Researcher: The target is a DUF2478 domain-containing protein.

Target sequence: MSAQPIAAIFYPPESDPTPVLAQFVRALQARGVSLAGAIQHDTGPRATCTMELELLPSGRRMPMSQYLGSGSTSCRLDPAAMAEAAITVQAAIANGAELAVFNKFGSQEALGDGLRDEMAASVMAGVPLITAVGERFLDAWTEFTGGDYDRLSCSAEAALAWWDAFNTPD

Starting minibinder: GRVRALKRRIDELYYTRLAWLRGEITLTPAEAQQVVADFFATRLERKRVIIEAARNGEPDDDAEQRRNWAD

Modeller: All structures and binding outcomes here are computed predictions, not experimental measurements.

Researcher: The first trial is L to M at position 18, in the binder's first helix. What happens?

Modeller: It comes out level in the prediction, so the starting design remains the reference, our running best. Both side chains rest against target T145, suggesting that one flexible hydrophobic residue can replace the other.

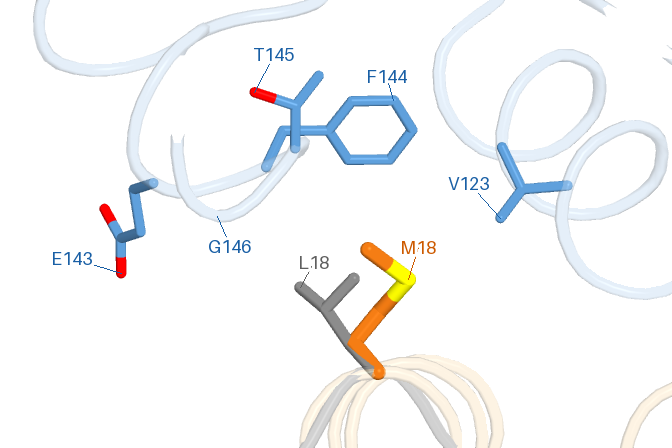
L to M at position 18 near target V123, F144 and T145, with the old side chain gray, the new one orange and target residues blue. These views use one predicted model apiece and draw its polar contacts as dashes; a bond that most other predictions lack is treated as absent in the text.

Researcher: And I to F at position 51, in the second helix?

Modeller: The prediction is about the same, and I51 stays. Isoleucine touches target A83 and E84, whereas phenylalanine finds no steady partner, so those contacts may be dispensable.

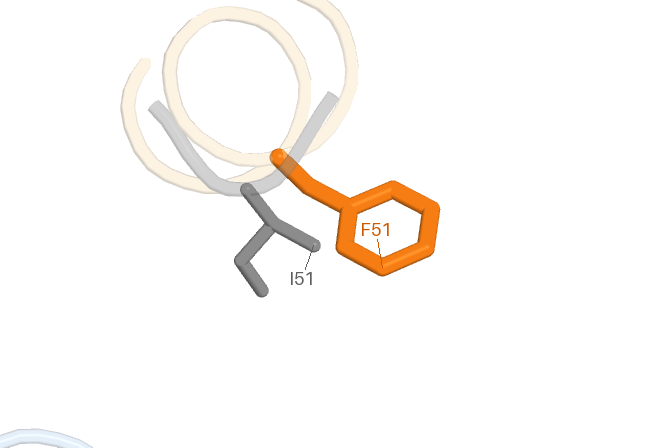
I to F at position 51, with the old binder laid onto the new pose.

Researcher: What about R to K at position 17 with W to Y at position 20, both in the first helix?

Modeller: The pair comes out ahead and becomes the reference. K17 keeps arginine's positive charge and its contact with target M124. The smaller Y20 grazes target M1, where W20 has no steady contact, and binder L21 now meets target A3. Neither mutation can be credited alone.

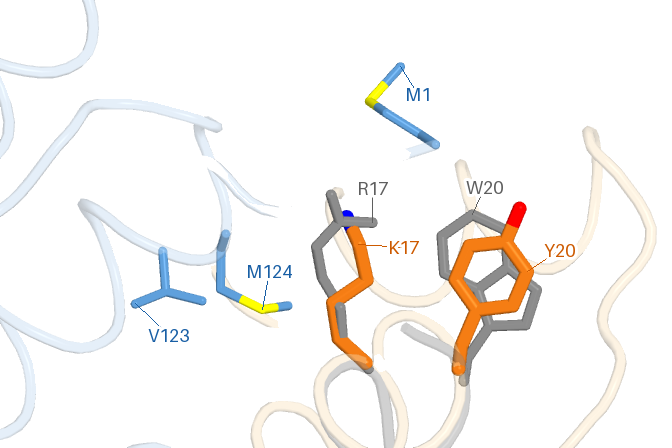
R to K at position 17 and W to Y at position 20, with target M1, V123 and M124.

Researcher: How does K to H at position 7, in the first helix, fare with Q to Y at position 65, in the tail loop?

Modeller: That design falls behind in the prediction and is dropped. H7 keeps the hydrogen bond to the backbone of target G112 but loses the salt bridge to D117. Binder position 65 trades faint contacts with target Q108 and D113 for packing against M82. Either mutation could be responsible.

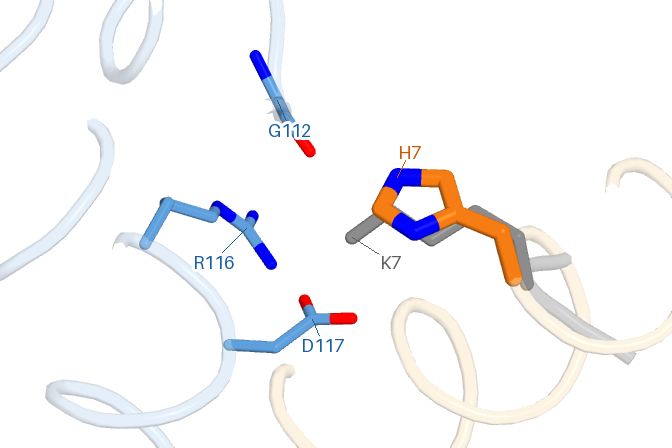
K to H at position 7, with target G112, R116 and D117.

Researcher: And V to W at position 35, in the second helix, with Q to R at position 65?

Modeller: This also comes out behind, so neither is kept. W35, like valine, only skims target M124. R65 hydrogen-bonds to the backbone of target L111, but binder L21 and R22 lose their contacts with target A3 and G146. Both trials replace Q65, which hints that glutamine suits that spot, though neither isolates it.

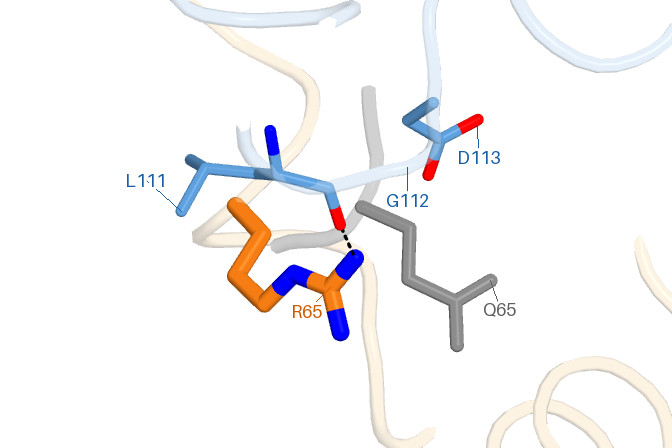
Q to R at position 65, with target L111, G112 and D113.

Researcher: What does Y to F at position 15, in the first helix, do?

Modeller: It comes out ahead in the prediction, and F15 joins the reference. Removing the hydroxyl gives up a hydrogen bond to target R116, and the ring lies against target F144. A purely nonpolar ring probably suits that aromatic neighbour better.

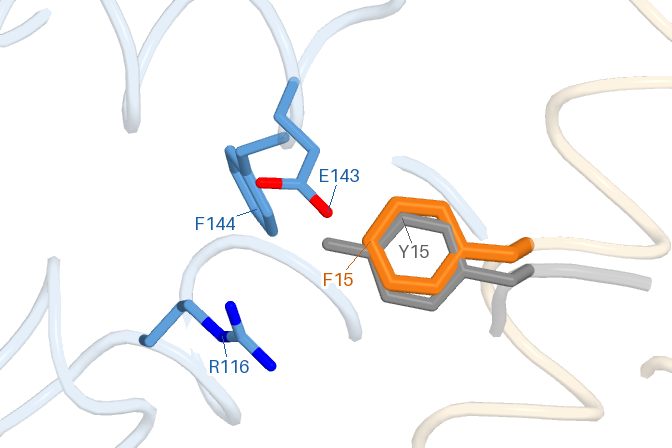
Y to F at position 15, with target R116, E143 and F144.

Researcher: What about L to Y at position 18?

Modeller: The prediction puts it far behind, so L18 stays. Tyrosine keeps the contact with target T145, hydrogen-bonds to its backbone and reaches V123. Those gains do not explain the result. Since methionine is tolerated, the bulky, rigid ring may be hard to accommodate.

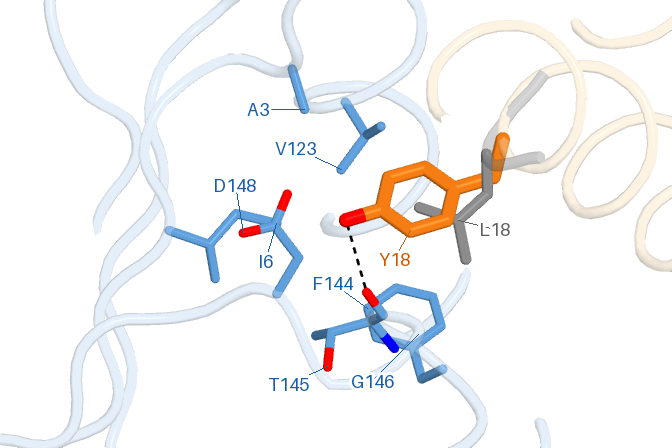
L to Y at position 18, with target residues including V123, F144 and T145.

Researcher: And D to E at position 61, in the tail loop?

Modeller: There is no real change, and the reference stands. Both residues are acidic, and neither makes steady contact with the target.

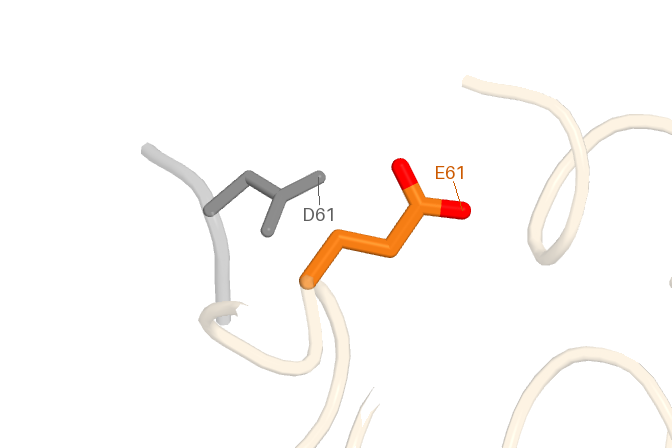
D to E at position 61, with the old binder laid onto the new pose.

Researcher: How does L to P at position 21, in the first helix, fare?

Modeller: It comes out far behind and is discarded. Leucine's contact with target A3 disappears, and the binder adopts a different pose. Proline lacks the backbone NH needed for helical hydrogen bonding, so it may distort this helix.

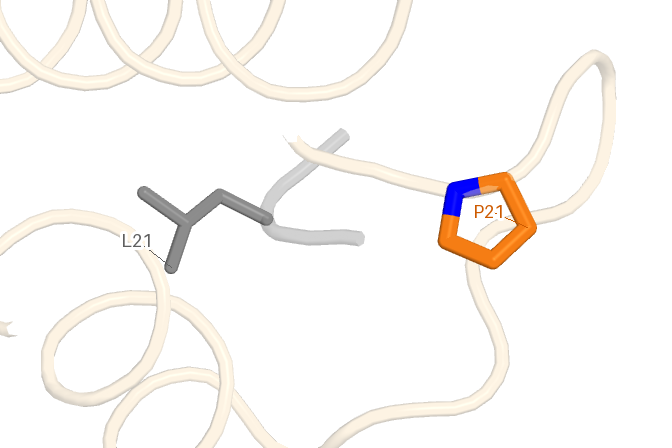
L to P at position 21, with the old binder laid onto the new pose.

Researcher: What about K to M at position 7 with F to K at position 40, in the second helix?

Modeller: Together they tie with the reference and are not kept. M7 lies against target G112 without lysine's hydrogen bond or its salt bridge to D117. F40 covers target Q90, A121 and M124, while K40 only brushes Q90. The pose shifts, and new hydrogen bonds from binder K17 and R22 to the target backbone may compensate.

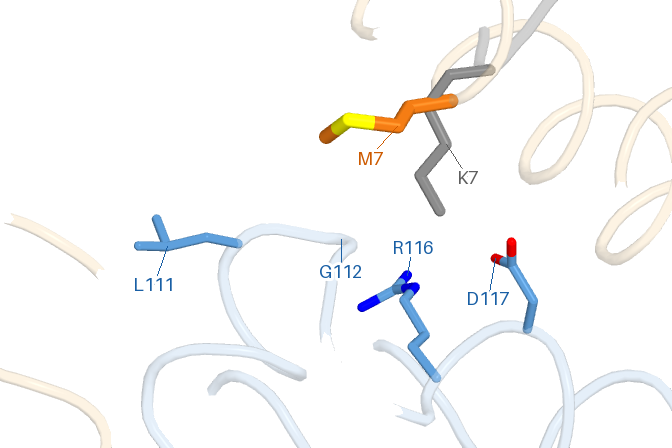
K to M at position 7, with target L111, G112, R116 and D117.

Researcher: And R to A at position 43, in the second helix?

Modeller: This comes out far ahead in the prediction and becomes the reference. Arginine hydrogen-bonds to target Q90 and forms a salt bridge with E118, while alanine hardly reaches Q90. The pose shifts: binder I10 meets target D117, binder K17 hydrogen-bonds to the backbone of target M124, and the backbone of binder F40 bonds to target Q90. Binder K7 loses its polar contacts. Arginine's bulk may obstruct a better overall fit, outweighing its own interactions.

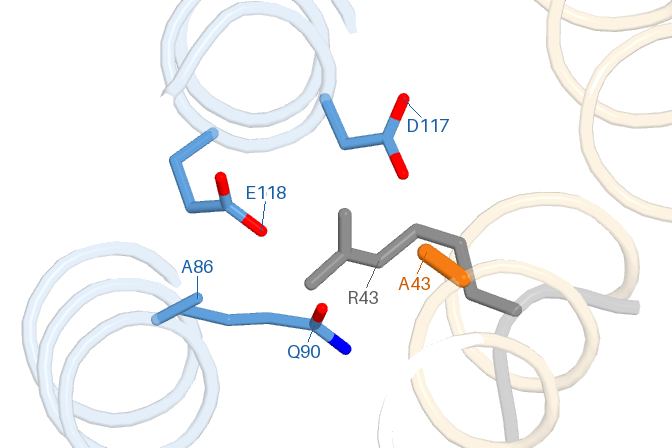
R to A at position 43, with target A86, Q90, D117 and E118.

Researcher: What does D to N at position 62, in the tail loop, do?

Modeller: It leaves the prediction essentially unchanged, so D62 stays. The mutation removes a charge, but neither residue steadily engages the target.

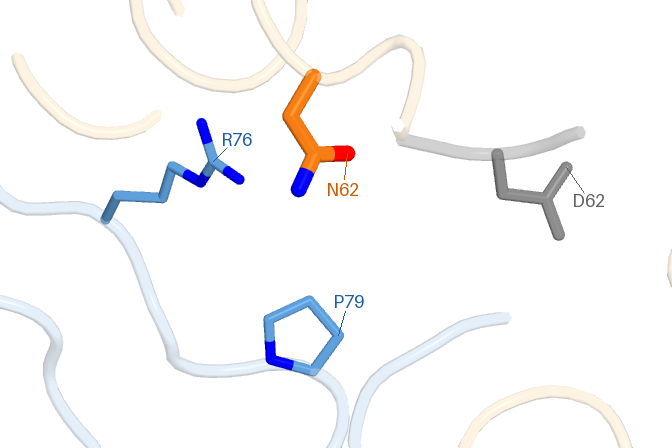
D to N at position 62, with target R76 and P79 and the old binder laid onto the new pose.

Researcher: How about I to V at position 51?

Modeller: The two designs come out even, and I51 remains. Valine is also branched and hydrophobic, and still reaches target A83 and E84, so the extra carbon seems unnecessary.

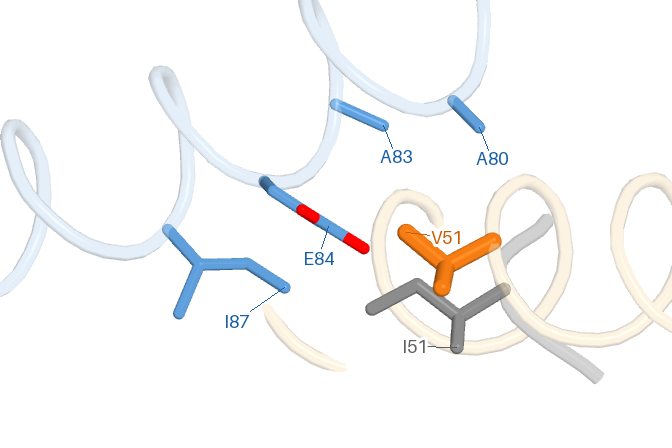
I to V at position 51, with target A80, A83, E84 and I87.

Researcher: And R to S at position 46, in the binder's second helix?

Modeller: It is neither ahead nor behind, so the reference holds. Arginine forms salt bridges with target D113 and D117 and hydrogen-bonds to the G112 backbone, whereas serine just grazes D117. Binder K7 takes over those partners, which may cover the loss.

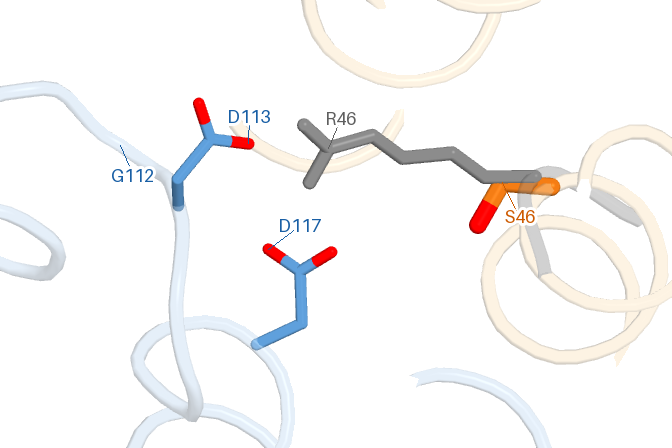
R to S at position 46, with target G112, D113 and D117.

Researcher: What about F to Y at position 39, in the same helix?

Modeller: The prediction is level, and F39 stays. Both rings sit against target A120, A121 and M124. Tyrosine adds a hydrogen bond to the backbone of target D117 without evident benefit, suggesting that the ring's packing matters more.

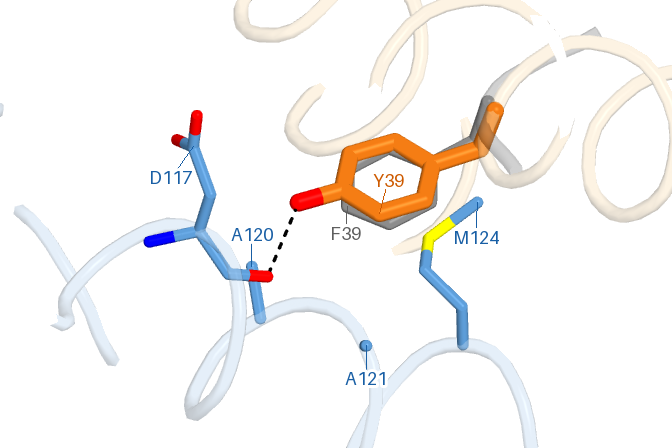
F to Y at position 39, with target D117, A120, A121 and M124.

Researcher: And F to Y at position 39 combined with R to S at position 46?

Modeller: The combination makes no appreciable difference and is not carried forward. Y39 again keeps the packing and adds its hydrogen bond, while S46 gives up arginine's salt bridges. Binder K7 bonds to target G112 and D117, perhaps compensating again.

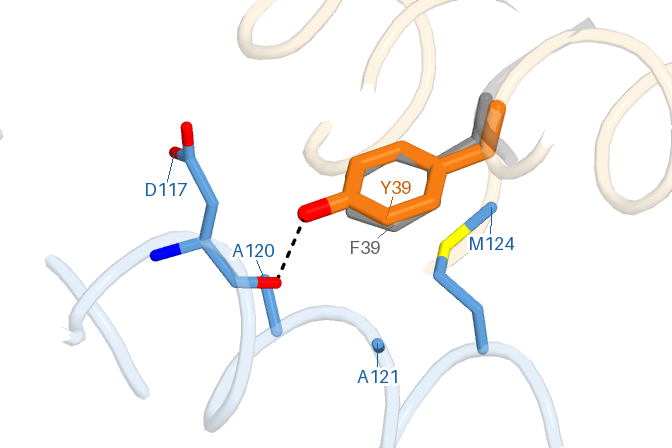
F to Y at position 39 in the paired trial, with target D117, A120, A121 and M124.

Researcher: Which design is best overall?

Modeller: The one carrying Y to F at position 15, R to K at position 17, W to Y at position 20 and R to A at position 43. It comes out far ahead of the start in the prediction, with a confidently modelled interface.

Its sequence: GRVRALKRRIDELYFTKLAYLRGEITLTPAEAQQVVADFFATALERKRVIIEAARNGEPDDDAEQRRNWAD

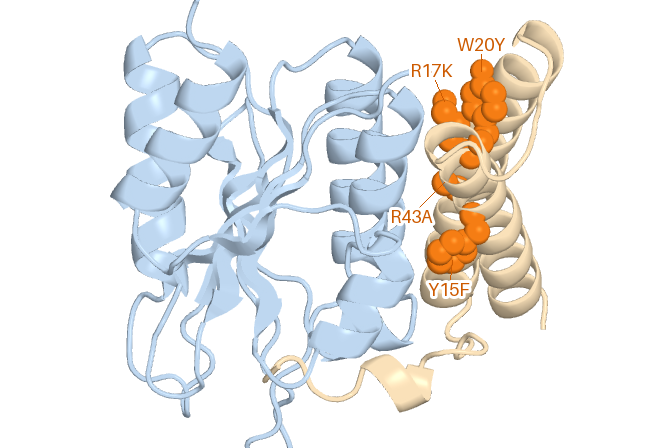
The whole final complex, with the target pale blue, the binder pale orange and side chains that differ from the start as orange spheres.

Researcher: What does this target want from a binder?

Modeller: The predictions favor a hydrophobic face across both helices. Binder Y14, V36, F39 and F40 cover the target patch around A120, A121 and M124, while binder L44, I50 and I51 follow target P79, A83 and I87. Alongside, binder D11 pairs with target R116, and binder R46 and K47 meet the target's acidic D113, D117 and E118. Several of these positions are never varied, so their roles rest on the modelled structure alone.

The clearest preferences are a small side chain at binder position 43 and a nonpolar ring at 15, against target F144. K17 and Y20 are favored as a pair. Position 18 accepts leucine or methionine, 39 phenylalanine or tyrosine, 46 arginine or serine, and 51 several hydrophobic residues. The predictions argue against arginine at 43, tyrosine at 18, proline at 21 and, less certainly, replacing Q65. Overall, they appear to favor a good fit over additional polar bonds.